# Shaping a nanobody against a TrmB domain protein

The target was a Collinsella protein annotated as containing the N-terminal domain of the transcription regulator TrmB. The site combined a short strand near the start of the chain with neighbouring helices and loops.

Target sequence: MALPLMKSDIGLTDDQQRVYDLLNAVRPMAVGEILKEVDFSRSKLTKILQQLVSLGVVETSGVARGTKYRRLA

Starting nanobody: QVQLVESGGGLVQAGASLRLSCAASGSLSTVRILVEGWYRQAPGKQRELVAAIIVGAGSINYADSVKGRFTISRDRAKNMVYLQMNSLKPEDTAVYYCNFVVERRGRIFVSWGQGTQVTVSS

Numbering runs sequentially along each chain, without an antibody scheme. All structures and binding changes came from computational prediction, with nothing measured in the lab.

In the starting model, the nanobody's third binding loop, CDR3, ran alongside the target strand, with binder I108 and V110 making backbone hydrogen bonds to target L12 and I10. Each step mutated the best nanobody so far, called the reference.

## The CDR2 flank

Step 1 made N61G, at a CDR2 asparagine that hydrogen-bonded to target E59. Predicted affinity fell, and the variant could not be placed reliably on the target. Losing that bond or loosening the backbone may have been responsible.

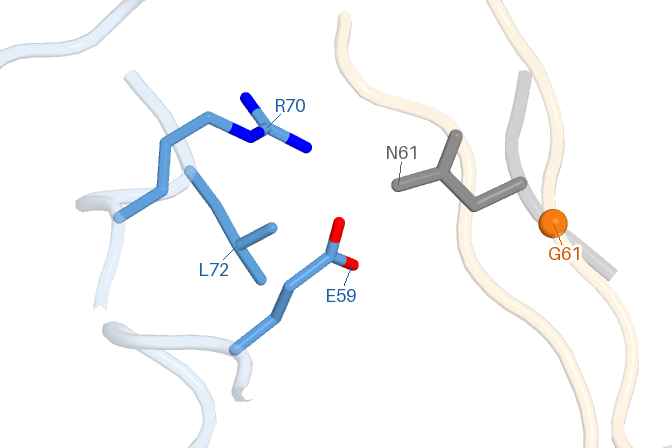
N61G near target E59, R70 and L72, with the old side chain gray, the new one orange and target residues blue. Only one of the repeated predictions is pictured each time, with dashes for its possible hydrogen bonds; the discussion ignores those that don't recur across predictions.

## CDR3 along the target strand

Step 2 combined R107K+I108F. Binder R107 had bonded to the target L12 backbone and touched Q17, while I108 lay against target L12, Q17 and Y20. The pair came out far behind in the prediction. No dependable complex emerged, leaving it unclear whether the lysine or the bulky ring mattered more.

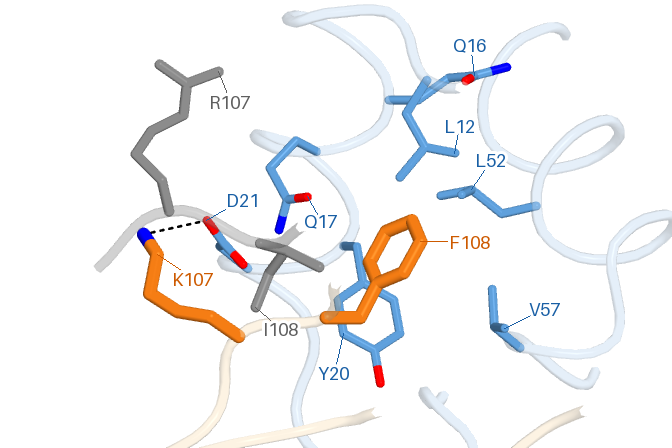
R107K+I108F beside target residues including L12, Q17 and Y20.

Step 3 introduced V101I+V102F. The first valine rested on target V57, and the second had no consistent partner. Predicted affinity rose sharply, making this the reference. I101 reached target L72 as well as V57, and F102 settled against target D9, although binder L34 and I54 lost their packing on target A73 and L72. The larger hydrophobic side chains probably filled spare room, but their contributions could not be separated.

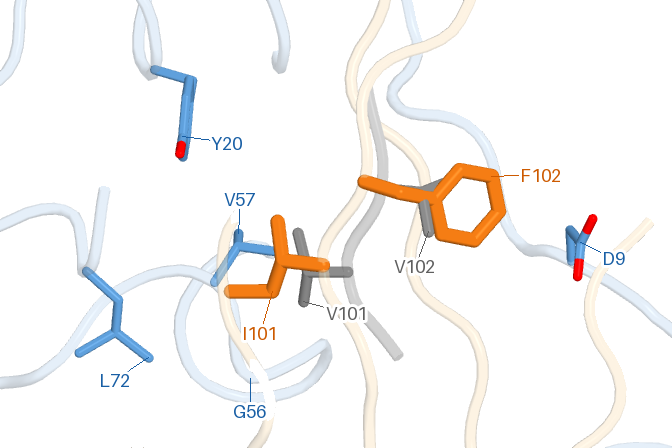
V101I+V102F with target D9, V57 and L72 among the neighbours.

Step 4 tried I108Y+F109N, where I108 contacted target L12, Q17 and Y20, and F109 covered target I10 and G11. The variant was predicted to bind worse. Y108 added a hydrogen bond to target R71, and N109 one to the target G11 backbone. Binder R47 also bonded to the target S54 backbone, and binder R104 formed a salt bridge with target D9. These gains did not explain the decline.

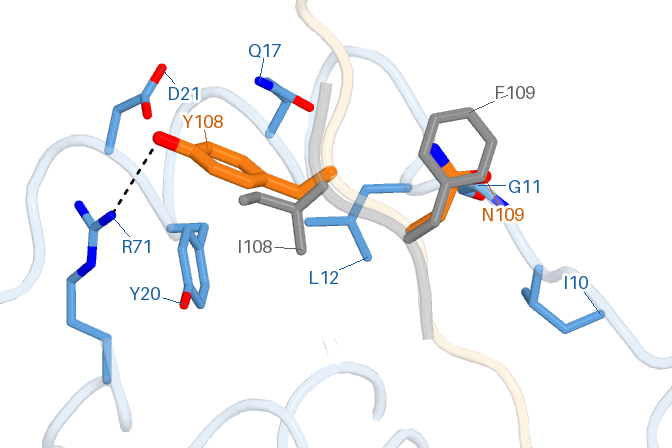
I108Y+F109N around target I10, G11, L12, Y20 and R71.

In step 5, F109H alone replaced the ring lying over target I10 and G11. It came out far ahead in the prediction and was carried forward. Histidine preserved that packing and added a hydrogen bond to target D9. The R47 and R104 contacts from step 4 reappeared, and binder R107 bonded to the target T13 backbone. A polar ring apparently suited this spot, covering the strand while also engaging the nearby acid.

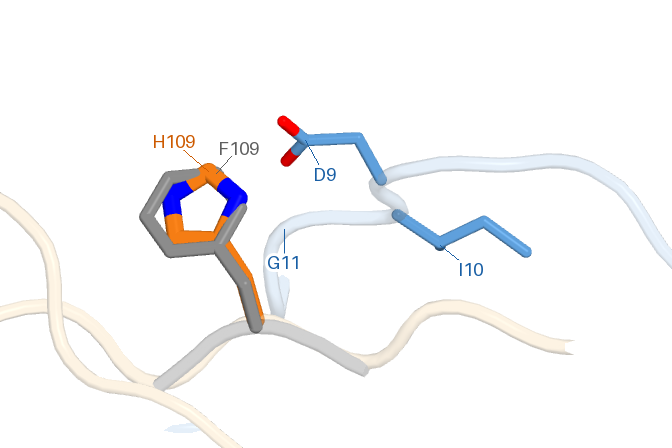
F109H next to target D9, I10 and G11.

Step 6 paired G106T+V110P. G106 only grazed target Q17, whereas V110 made backbone hydrogen bonds with target D9 and I10 and leaned on L55 and V57. Predicted affinity decreased steeply. Proline kept the hydrophobic contacts but lost the backbone bonds, and binder S111 let go of target S8 and D9. T106 still hardly met the target. Proline has no backbone NH to donate, so broken strand pairing was the likely cause.

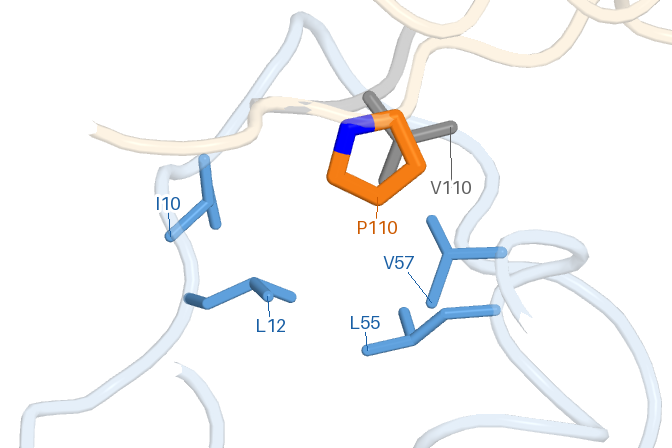
V110P among target I10, L12, L55 and V57.

## CDR1, CDR2 and the target's tail

Step 7 made V35R+I54D+G56E. Binder V35 sat against target L72, I54 skimmed the same residue, and binder G56 had no stable contact. The trio was predicted to bind better and became the reference. R35 stayed on L72, and neither new acid held a steady contact. Binder L34 and I101 picked up target A73, while binder Y39 lost a bond to the target G56 backbone. Arginine's long hydrocarbon stem may have stood in for valine, though no single mutation could be credited.

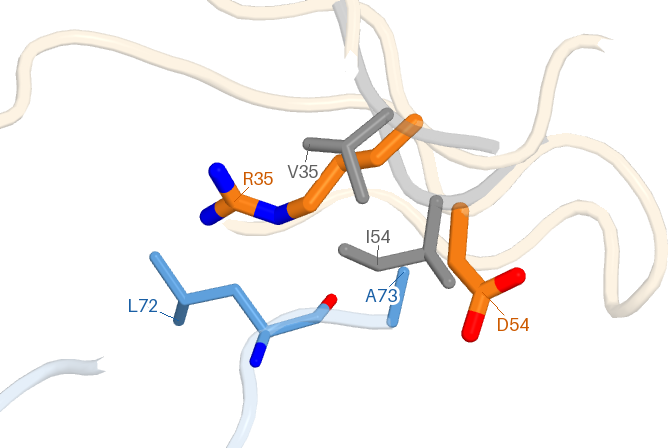
V35R and I54D near target L72 and A73.

## Around the strand and the tail

Step 8 tested G106H+S111H, changing the glycine that brushed target Q17 and a serine bonded to the target D9 backbone. The result was far inferior by the score. H106 remained peripheral, while H111 lay against target S8 and D9 and bonded to the S8 backbone instead. Despite gains elsewhere, binder V2, L34 and R47 lost contacts, suggesting that the larger residue at 111 shifted the fit.

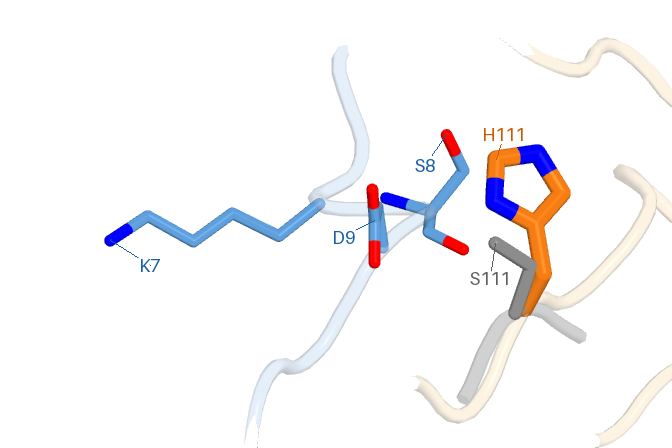
S111H beside target K7, S8 and D9.

Step 9 brought together I101M+R107I+H109F. I101 touched target V57, L72 and A73. R107 bonded to the target L12 and T13 backbones and formed a salt bridge with D14, while H109 engaged target D9, I10 and G11. Predicted affinity fell a long way. M101 and F109 still packed against the target, but I107 scarcely reached it. Losing the polar bonds at 107 and 109 plausibly drove the drop.

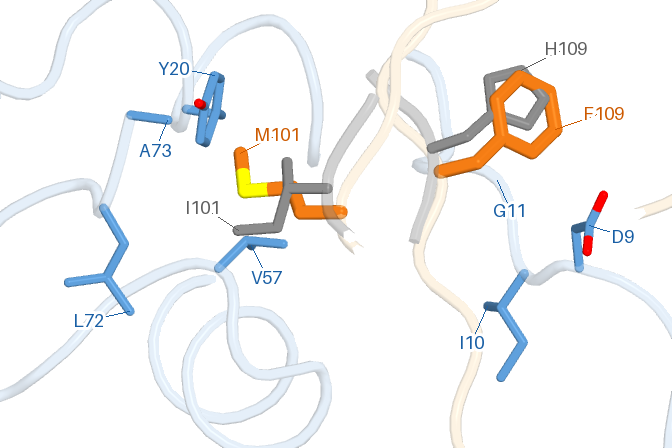
I101M and H109F with target D9, I10, Y20, V57 and A73 in view.

In step 10, R35F+I108G altered the arginine on target L72 and the isoleucine against target L12, Q17 and Y20. This design was predicted to bind much worse, and its placement was uncertain. Glycine probably left a hollow and made the paired backbone floppier, though F35 may also have contributed.

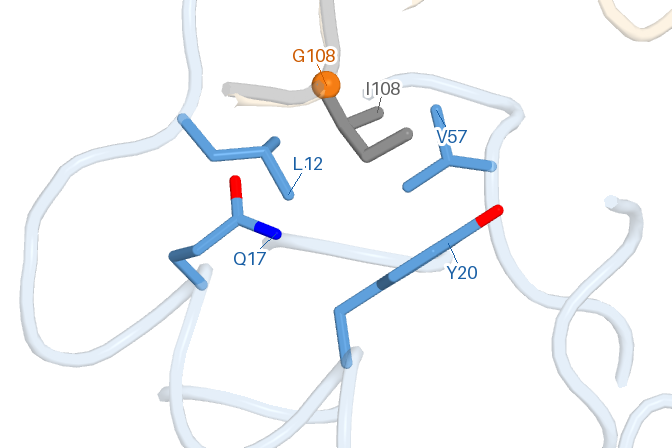
I108G, overlaid on the reference pose, near target L12, Q17, Y20 and V57.

Step 11 made S111W at the serine bonded to the target D9 backbone. It came out behind in the prediction. Tryptophan touched and hydrogen-bonded to D9, but binder V2 lost its own bond to that residue. As in step 8, extra bulk may have displaced the nanobody's N-terminus.

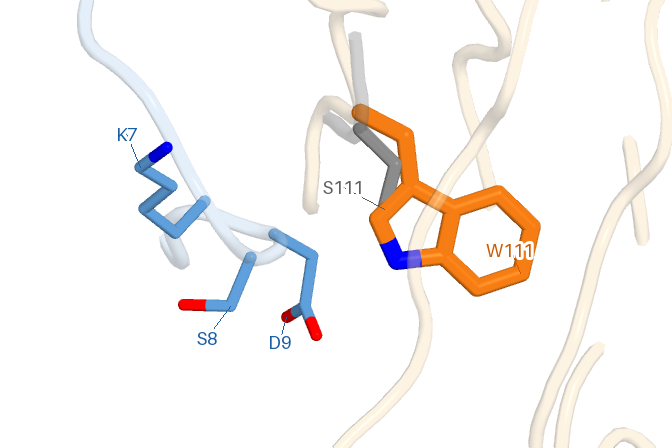
S111W alongside target K7, S8 and D9.

Step 12 applied I108Y by itself, at the position facing target L12, Q17 and Y20. Predicted affinity decreased greatly. Tyrosine retained those contacts and bonded to target D21, but binder R104 lost its salt bridge with target D9, and R107 its bond to target T13. Accommodating the ring seemed to disturb the rest of CDR3.

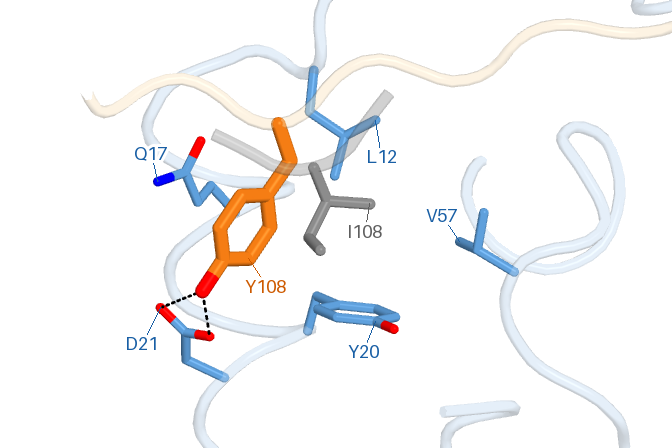
I108Y amid target L12, Q17, Y20, D21 and V57.

With R35D, step 13 reversed the charge of the residue resting on target L72. The variant was far inferior by the score and gave no trustworthy binding arrangement. A short acid would likely cover leucine poorly, and it might be repelled by target E59 nearby.

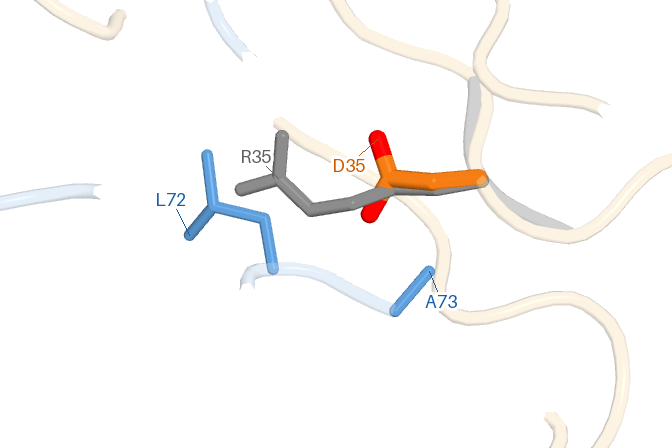
R35D, superimposed on the reference pose, by target L72 and A73.

Step 14 introduced I101W+V110D. The original side chains shared target V57, with I101 also on target L72 and A73, and V110 on target L55. The prediction put this pair far behind, without a convincing docked structure. Tryptophan may have been too large, and burying aspartate on a hydrophobic patch is usually costly.

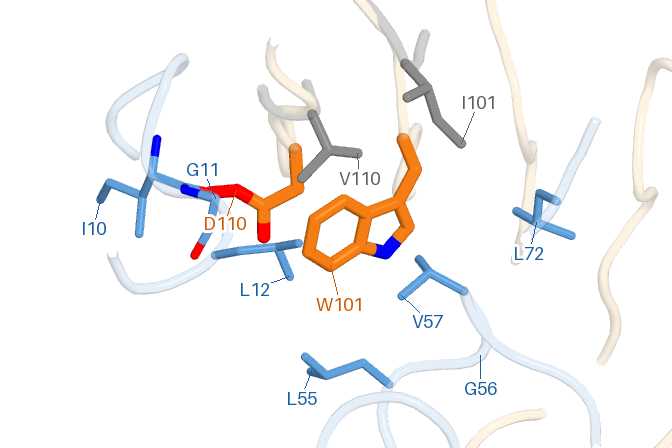
I101W+V110D near target residues including I10, L55, V57 and L72.

Step 15 tried R35N+S111E, at the contacts with target L72 and the target D9 backbone. Predicted affinity fell heavily. N35 traded packing on L72 for a bond to its backbone, and binder I101 lost target A73. E111 kept the backbone bond but brought a negative charge close to D9. Either poorer packing or repulsion could have accounted for the result.

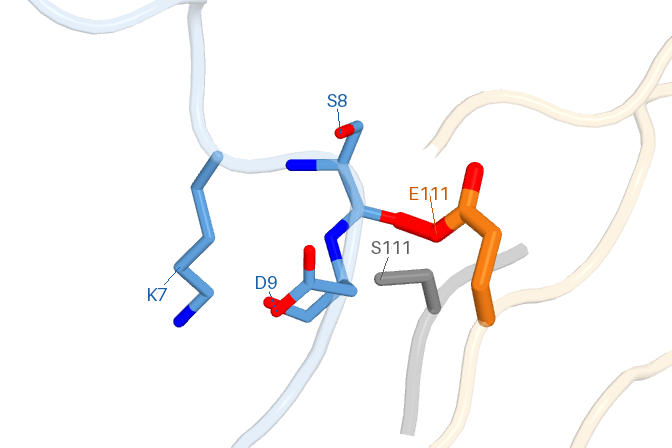
S111E next to target K7, S8 and D9.

## The D9 loop and the CDR3 turn

Step 16 made R104K+H109R+S111H. All three original residues engaged target D9, R104 through a salt bridge and the others through hydrogen bonds. The combination was predicted to bind far worse. K104 lost steady contact, R109 took over the salt bridge but left target I10, and H111 bonded to D9. Binder V2, L34 and R47 lost contacts, and binder D54 came close to the like-charged target E59. Keeping bonds to D9 apparently could not offset the wider rearrangement.

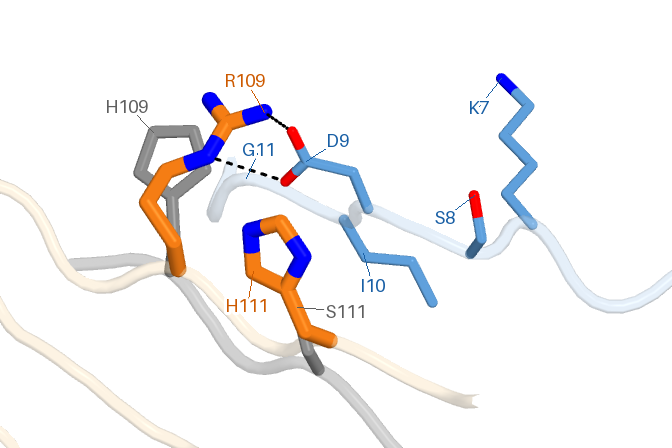
H109R and S111H along target K7 through G11.

Step 17 tested G106T alone, at the glycine just within reach of target Q17. Predicted affinity was essentially unchanged, and the reference stayed. Threonine made the same glancing contact. This tolerance pointed to V110P as the problem in step 6, although that step used an earlier reference.

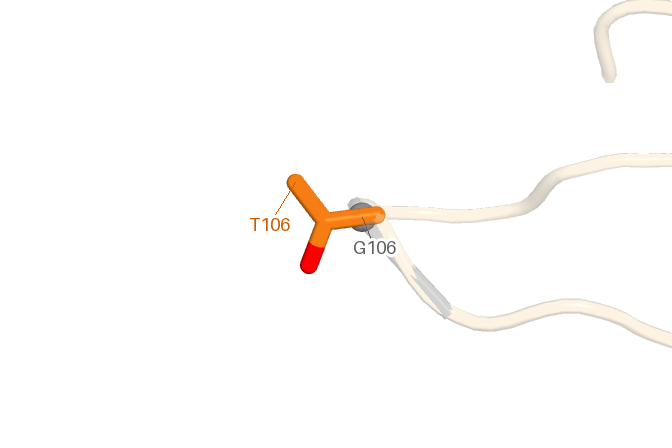
G106T, with no target residue near enough to draw.

## What the target wants from a binder

The best design came from step 7 and carried V35R+I54D+G56E+V101I+V102F+F109H. It was predicted to bind far better than the starting nanobody, with a confidently modelled interface.

Final nanobody: QVQLVESGGGLVQAGASLRLSCAASGSLSTVRILREGWYRQAPGKQRELVAAIDVEAGSINYADSVKGRFTISRDRAKNMVYLQMNSLKPEDTAVYYCNFIFERRGRIHVSWGQGTQVTVSS

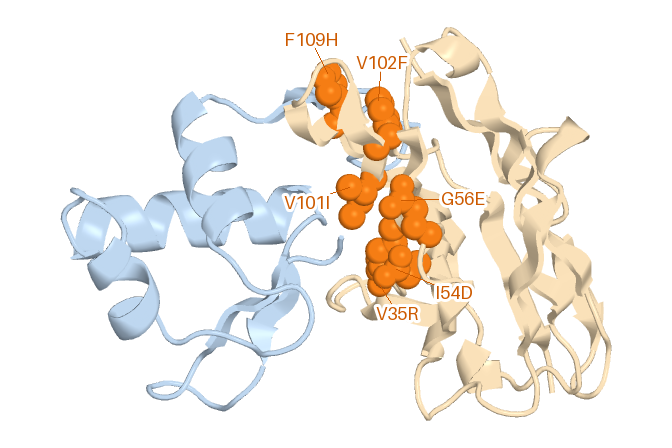
The final complex, with the target pale blue, the binder pale orange and the mutated side chains as orange spheres.

The predictions favored a CDR3 that paired with the target strand through the backbones of I108 and V110. Branched hydrophobic side chains suited both positions and also 101, together covering target L12, Y20, L55, V57 and L72. Around target D9, the preferred binder set was F102, R104, a polar ring in H109 and a small S111, while R107 engaged target D14 and the adjacent backbone. At binder position 35, the better designs had a side chain able to pack on target L72.

The predictions disfavored tyrosine at 108, aspartate at 35 and bulk at 111. Combined mutations also argued, less directly, against proline or an acid at 110, glycine or phenylalanine at 108, and replacing R104, R107 or H109. N61 was worth keeping, while 106 tolerated threonine. An added hydrogen bond was most promising when the surrounding packing and polar contacts survived.